Mutations in a minibinder against a Nitrospirota ester cyclase

Target, an ester cyclase from Nitrospirota (possibly a single domain): MSRVDENLEVVRRADRAWNGRDWVSFEALHAQDVFVRFTVPGGATGRVALIEEAETFLDAFPDHQIDFPYLKLFGEGDLVCSVTRSRGTHTGPWKRSDGRVFRPTGKRMEVEMTTVARVLNGEIVERIFYYDTLGMMTQLGLVKIPGGEARAA

Starting binder, 67 residues: SKEEEEFVKFVHDAFFSKDFMEMNFTPEEIEKFRKNPKLFLEYLKNTPGGGQTLYFQARRYFREYKQ

Predicted starting complex, target first:
């Protein structure tokens, strides 16, 4: 198995651990000083912050799942690019980093995510998530951008 | 320009919902932005991180809306 193939498996295992709520595996697949950034909002520096962000998000979207199989999964050097959809229903309070809390909308969201991860020594050291925030917010009824519901889905 | 005025309106119509505005801004800020929609657009454009991300995504949606 090539170094790239091993890195693809690290990202795949992290996403399966997320779906299974397997925090022991999820944490172990990330470097202690991992950097994770979402388009908007949020992110994390370090394993502790990452788990806290995960818990906050899953409080808001307890049924969230990342789709398998990936639409695209490939790597070059230390980098892995993954493209897949994710889905969830906003049934819990969503605490923002500024302390505000979005009350549950009851609405379903479905969004395509592209991520670029850097993997070193079997651990994710950095992962940046790219997705259509306005489309997702439109699905949740928070904004009304023409085309937003269809585009994000 | 005329297209910029259309974009200002596009952003205003999309973002000036009760839920979004009240969750993110004080009543004073909401009234300020309501009176001057260009000011809200400049706020997004010049707010690092979240504001700029929303600004550029809105530009993309507007470009496609015009087509």

The site centered on target residues 131 to 151, where hydrophobic side chains such as Leu134, Met137, Val143 and Ile145 lay among charged residues and exposed backbone. A neighboring patch included Arg100, Phe102 and Arg103. The binder approached with helices 1, 2 and 5. All structures and binding effects were computed, and none was measured.

The Gly51Leu mutation, in binder helix 5, was predicted to be beneficial. Neither residue made a lasting contact with the target, so the interface offered no explanation. Leucine favors a helix more than glycine does and may have steadied this one. The mutant became the working design.

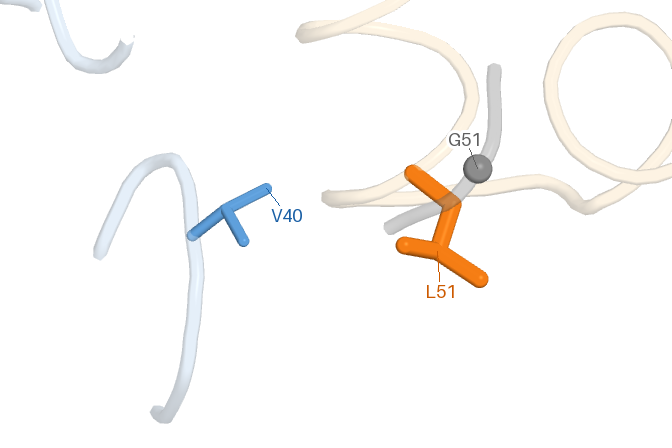
Gly51Leu near target Val40, with the old side chain in gray, the new one in orange and the target in blue. Only one of the repeated predictions is pictured each time, with dashes for its possible hydrogen bonds; some don't hold up in repeat predictions, and the text doesn't count them.

For Tyr61Phe, also in helix 5, the prediction was deleterious. The tyrosine had hydrogen-bonded to target Asp132 while lying against Leu134, Ile145 and Arg151, and the mutant could not be placed reliably. Phenylalanine keeps the ring but lacks the hydroxyl, which suggested that the polar bond mattered. Tyr61 stayed.

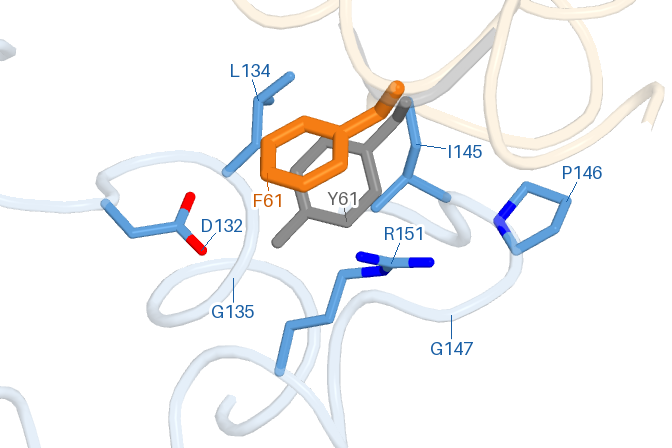
Tyr61Phe on the earlier pose, with target Asp132, Leu134, Ile145 and Arg151.

Asp13Glu/Phe20Tyr was predicted to be beneficial and was carried forward. Position 13, in helix 1, had no persistent target contact with either residue. In helix 2, Tyr20 kept the phenylalanine's packing against target Met137 and Val143 and added packing and a backbone hydrogen bond with Leu142. Binder Lys18 also settled against target residues 141 to 143, while Ser17 lost its bond to Leu142. A closer fit along this loop was plausible, but neither mutation could be credited alone.

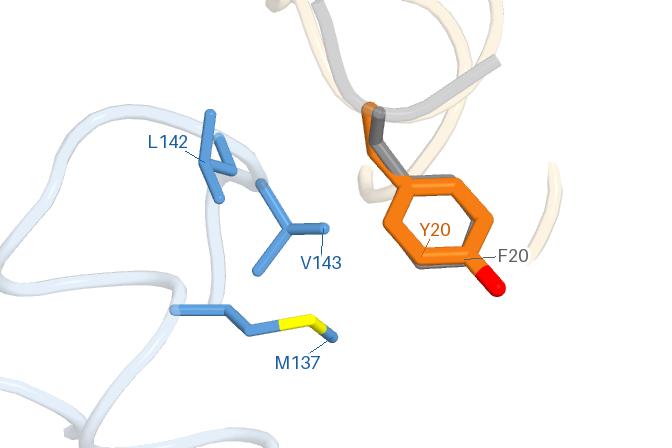
Phe20Tyr with target Met137, Leu142 and Val143.

Glu22Pro/Gln57Arg was predicted to be strongly deleterious, and no dependable complex emerged. Binder Gln57 had hydrogen-bonded to the backbone of target Tyr131, Thr133 and Leu134. Its amide can both donate and accept, whereas the longer arginine side chain only donates. Glu22 had bonded to target Arg100 through its backbone, which proline could have distorted in helix 2. Either change might have been responsible.

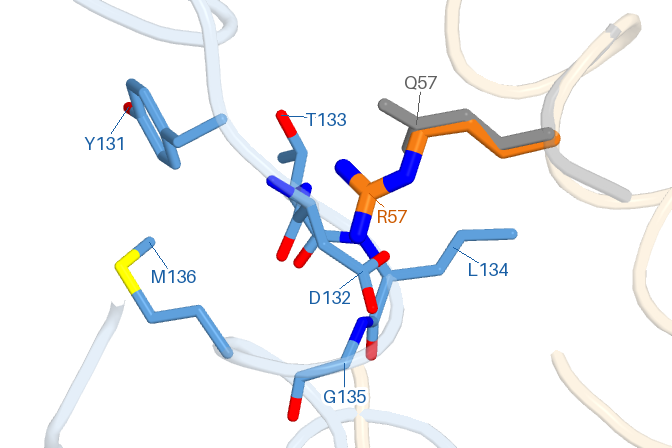
Gln57Arg on the earlier pose, with target Tyr131, Thr133 and Leu134.

The pair Lys18Arg/Glu64Asp was predicted to be highly deleterious, leaving the binding mode uncertain. Lys18, in the loop after binder helix 1, had rested along target residues 141 to 144, and Glu64, in helix 5, had formed a salt bridge with Arg151. Both charges were preserved, which pointed to size or reach, without showing at which position.

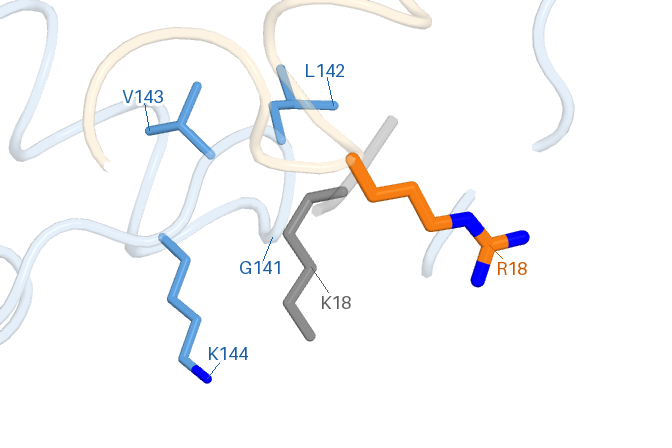
Lys18Arg on the earlier pose, with target Gly141 through Lys144.

Tyr20Arg carried a large predicted penalty and gave no trustworthy pose. The binder's aromatic ring had lain against target Met137, Leu142 and Val143. A flexible, charged side chain was probably a poor substitute on a hydrophobic surface that had accommodated both phenylalanine and tyrosine.

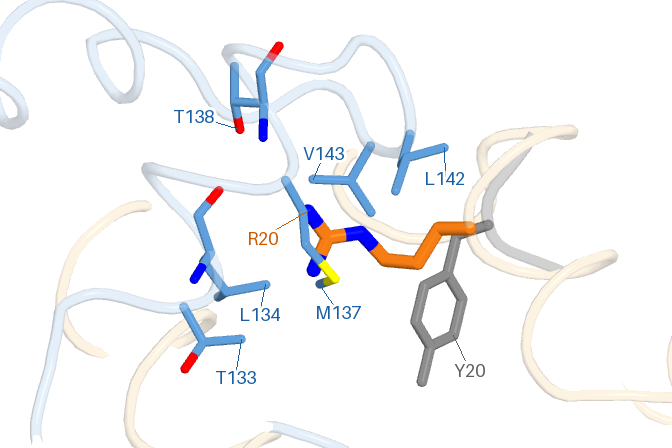
Tyr20Arg on the earlier pose, with target Met137, Leu142 and Val143.

Near the end of helix 5, Tyr65Leu was predicted to be severely deleterious. Tyr65 had packed against target Pro146, and the mutant found no clear placement. Aromatic faces stack well on proline rings, an interaction that branched leucine presumably could not reproduce despite being hydrophobic.

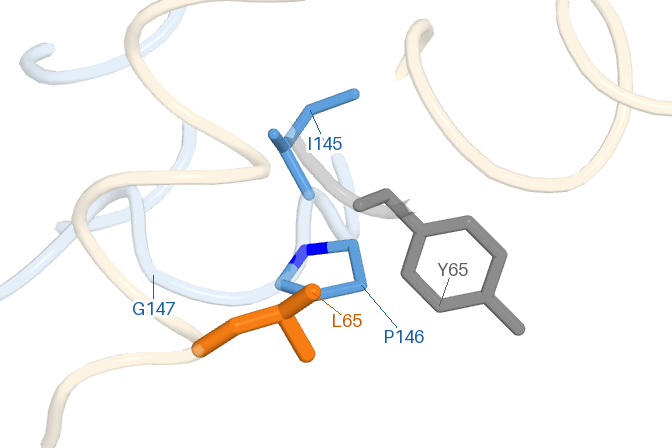
Tyr65Leu on the earlier pose, with target Ile145, Pro146 and Gly147.

A strongly deleterious effect was predicted for Met23Gln in helix 2. The methionine had nestled among target Trp94, Arg96, Phe102 and Leu142, with its backbone bonded to Arg96. With glutamine, the complex was poorly defined. The two side chains are similar in length, so the likely cost was a polar amide in largely nonpolar surroundings.

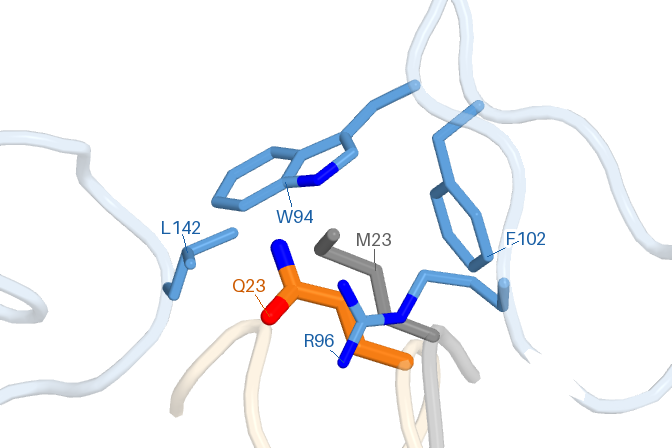
Met23Gln on the earlier pose, with target Trp94, Arg96, Phe102 and Leu142.

Phe15Ala/Phe25Ile was predicted to be very deleterious and yielded no reliable arrangement. In helix 1, Phe15 had covered target Leu134 and Val143, and alanine would leave much of that surface bare. Phe25, in a binder loop, had bonded to target Arg100 through its backbone, which isoleucine might have repositioned. The two effects were not separated.

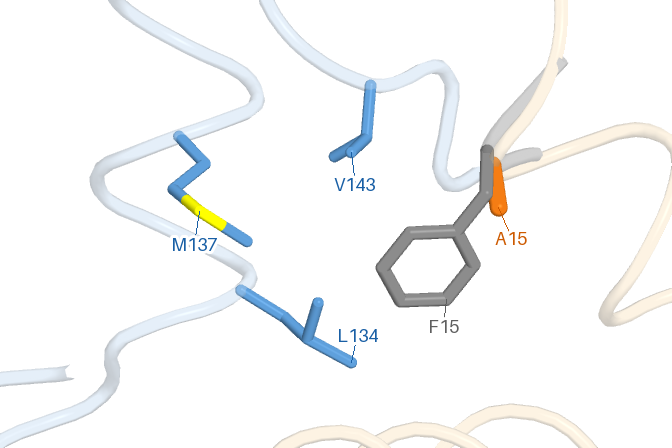
Phe15Ala on the earlier pose, with target Leu134, Met137 and Val143.

Ala58Ile, in helix 5, was predicted to be markedly deleterious. The alanine had only grazed target Leu134, yet enlarging it left no convincing pose. There may have been too little room for isoleucine, whose branching near the backbone also suits a helix less well.

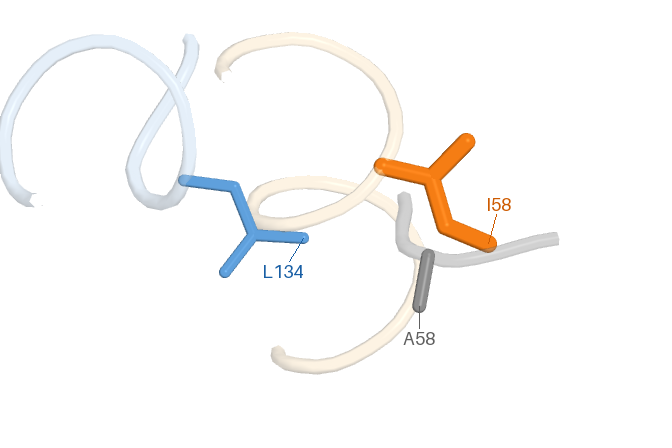
Ala58Ile on the earlier pose, with target Leu134.

The prediction for Leu54Val/Glu64Arg was strongly deleterious, with the binder's position unresolved. Leu54 had reached from helix 5 to target Val40, Thr133, Leu134 and Met137, and the shorter valine would probably fill that space less well. Arginine at binder position 64 would also face target Arg151 with a like charge. Either could have accounted for the loss.

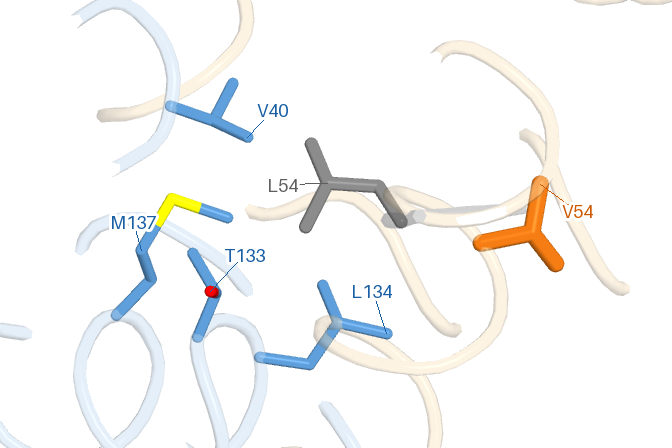
Leu54Val on the earlier pose, with target Val40, Thr133, Leu134 and Met137.

On its own, Glu64Asp was predicted to be highly deleterious, again without a credible complex. Aspartate is one methylene shorter and a poorer helix former, so it may have missed the salt bridge to target Arg151 or loosened helix 5. This mutation was enough to explain the earlier Lys18Arg/Glu64Asp result, leaving the effect of Arg18 unknown.

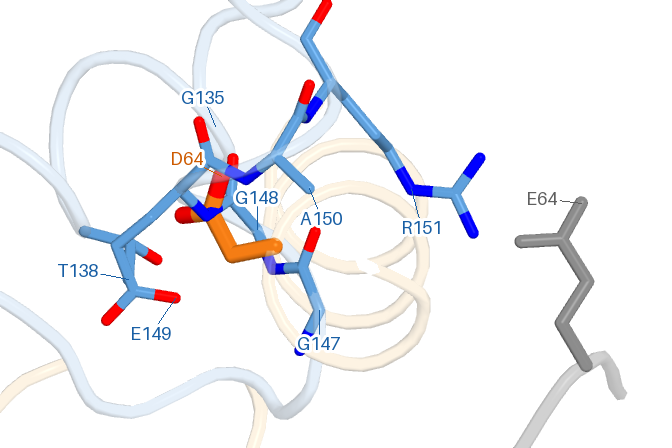
Glu64Asp on the earlier pose, with target Gly147 through Arg151.

Ala14Gly/Met23Leu was predicted to be severely deleterious and could not be positioned with confidence. Binder Ala14 had touched target Ile145 and shared a backbone hydrogen bond with Lys144. Glycine removes the methyl group and tends to loosen a helix. Leucine kept position 23 hydrophobic, but might have fitted less easily between target Trp94, Phe102 and Leu142. The cause remained ambiguous.

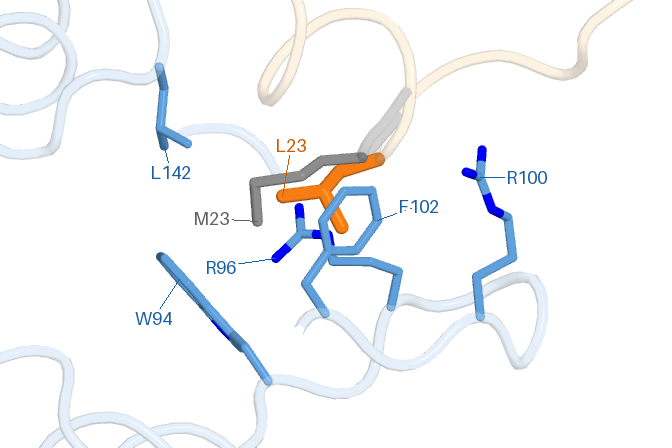
Met23Leu on the earlier pose, with target Trp94, Arg96, Phe102 and Leu142.

A large deleterious effect was predicted for Phe10Ala/Lys18Asn, which had no well-defined pose. Phe10, in helix 1, had packed against target Ile145 and Pro146, and alanine could supply little of that surface. Asparagine shortened the binder side chain lying along target residues 141 to 144. Losing the ring was a plausible cause, though it was not tested alone.

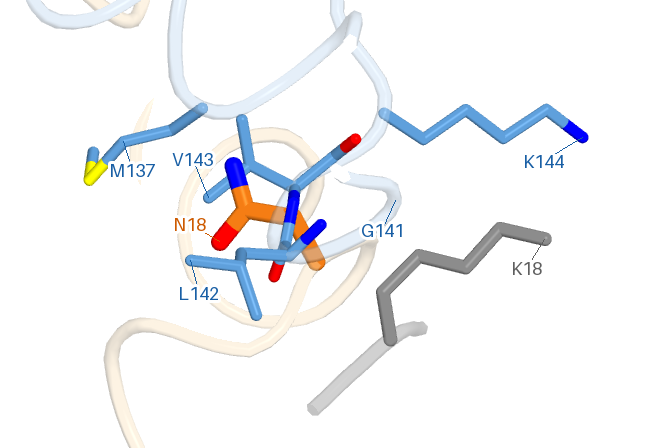
Lys18Asn on the earlier pose, with target Gly141 through Lys144.

Met23Phe/Ala58Thr was predicted to be strongly deleterious, and its placement was doubtful. A rigid ring replaced the pliable methionine beside target Phe102 and Leu142, while a branched, polar residue replaced the alanine beside Leu134. Crowding was possible at either site. The working design still carried only Gly51Leu and Asp13Glu/Phe20Tyr.

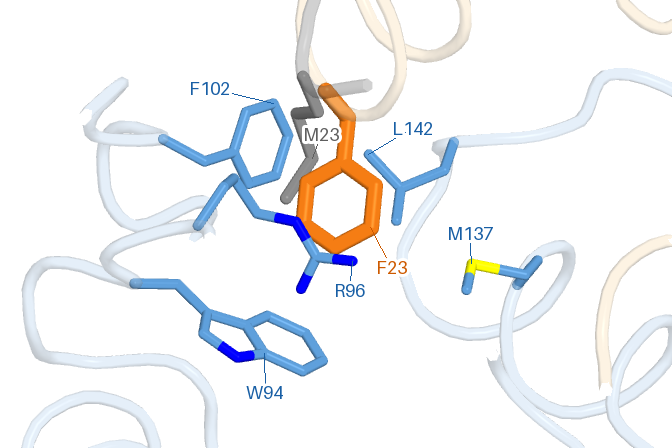
Met23Phe with target Trp94, Arg96, Phe102 and Leu142.

Gly50Asp/Phe56Glu, both in helix 5, was predicted to be beneficial and became the working design. Gly50 had merely brushed target Val40. Asp50 packed against it, formed salt bridges with Arg96 and Arg100, and hydrogen-bonded to Ser97, although it also approached the like-charged Asp98. Position 56 had no stable target contact before or after. Helix 2 adjusted too: binder Tyr20 and Asn24 met target Phe102, Met23 left Trp94 and gained Arg103, and the backbone bonds from Glu22 and Met23 to Arg100 and Arg96 were lost. Charge pairing was the apparent advantage, but a contribution from Glu56 could not be excluded.

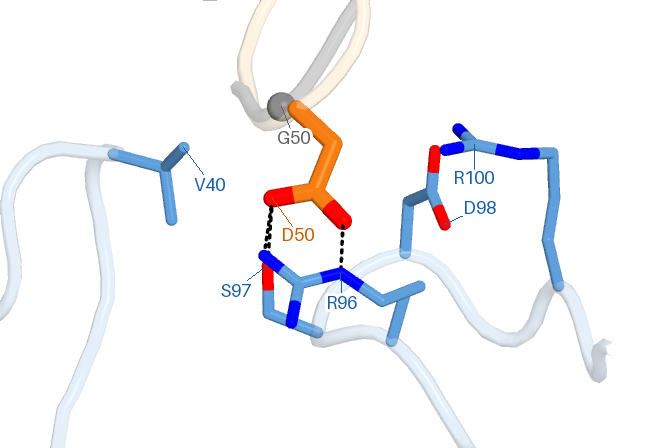
Gly50Asp, with the old binder laid onto the new pose, beside target Val40, Arg96, Ser97, Asp98 and Arg100.

Ala14Val was predicted to be deleterious and was not kept. The backbone bond to target Lys144 survived, but the side chain packed against Val143 instead of Ile145. Binder Phe10 also lost Ile145, and Asp50 lost its packing on Arg96. New contacts, including binder Glu13 with Pro146 and Ser17 with Lys144, evidently did not compensate. The bulkier valine seemed to have nudged helix 1 from its seat.

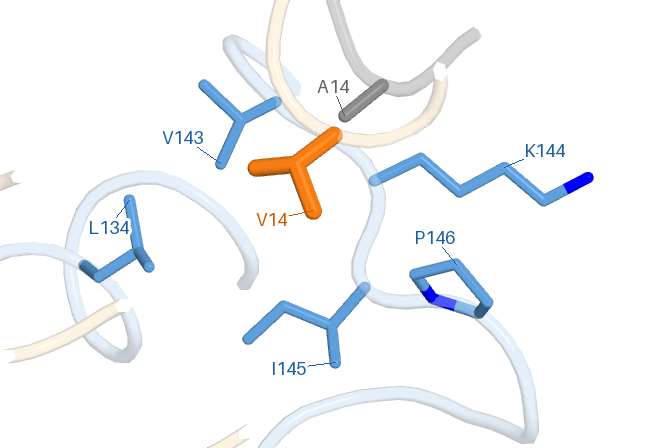
Ala14Val with target Leu134 and Val143 through Pro146.

For Lys18Gly, the predicted effect was beneficial, and the mutation was retained. Lysine had packed along target residues 141 to 144, which glycine hardly touched. Its neighbors gained instead: binder Ser17 packed against Lys144, and Asp19 met Leu142 and made a backbone hydrogen bond with Gly141. Glycine's flexibility may have let the binder's main chain follow the target loop more closely.

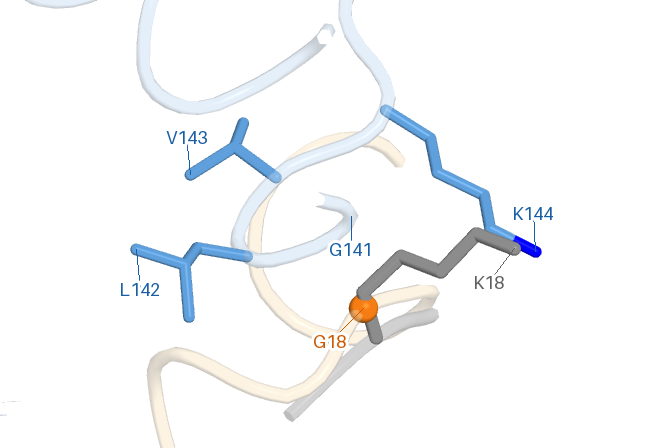
Lys18Gly with target Gly141 through Lys144.

The best design overall was Asp13Glu/Lys18Gly/Phe20Tyr/Gly50Asp/Gly51Leu/Phe56Glu. It was predicted to be far better than the starting binder, with a confidently modelled interface.

Final binder: SKEEEEFVKFVHEAFFSGDYMEMNFTPEEIEKFRKNPKLFLEYLKNTPGDLQTLYEQARRYFREYKQ

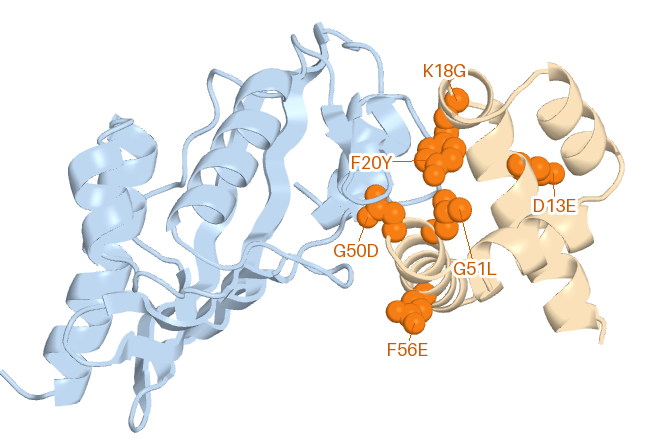
The final complex, with the target in pale blue, the binder in pale orange and the mutated side chains as orange spheres.

The predictions favored a binder that covered the target's hydrophobic surface with well-fitted side chains: aromatics at binder positions 10 and 65 against Ile145 and Pro146, Phe15 and Leu54 against Leu134, an aromatic at 20 against Met137 and Val143, and methionine at 23 against Phe102 and Leu142. The evidence for positions 10, 15 and 54 came from contacts and double mutants only. Alanine was preferred at 14 and 58, and glycine at 18, where neighboring backbone bonded to the target loop.

The favored polar groups were the hydroxyl of binder Tyr61 for target Asp132, the amide of Gln57 for the backbone around Thr133, and the carboxylate of Asp50 for Arg96 and Arg100, although the latter two were never varied alone. Glutamate was preferred to aspartate at 64, even though its salt bridge to Arg151 was absent from the final model. The changes to avoid, by these predictions, were charge at 20, a polar amide at 23, branched bulk at 14 or 58, and loss of the hydroxyl at 61 or the ring at 65.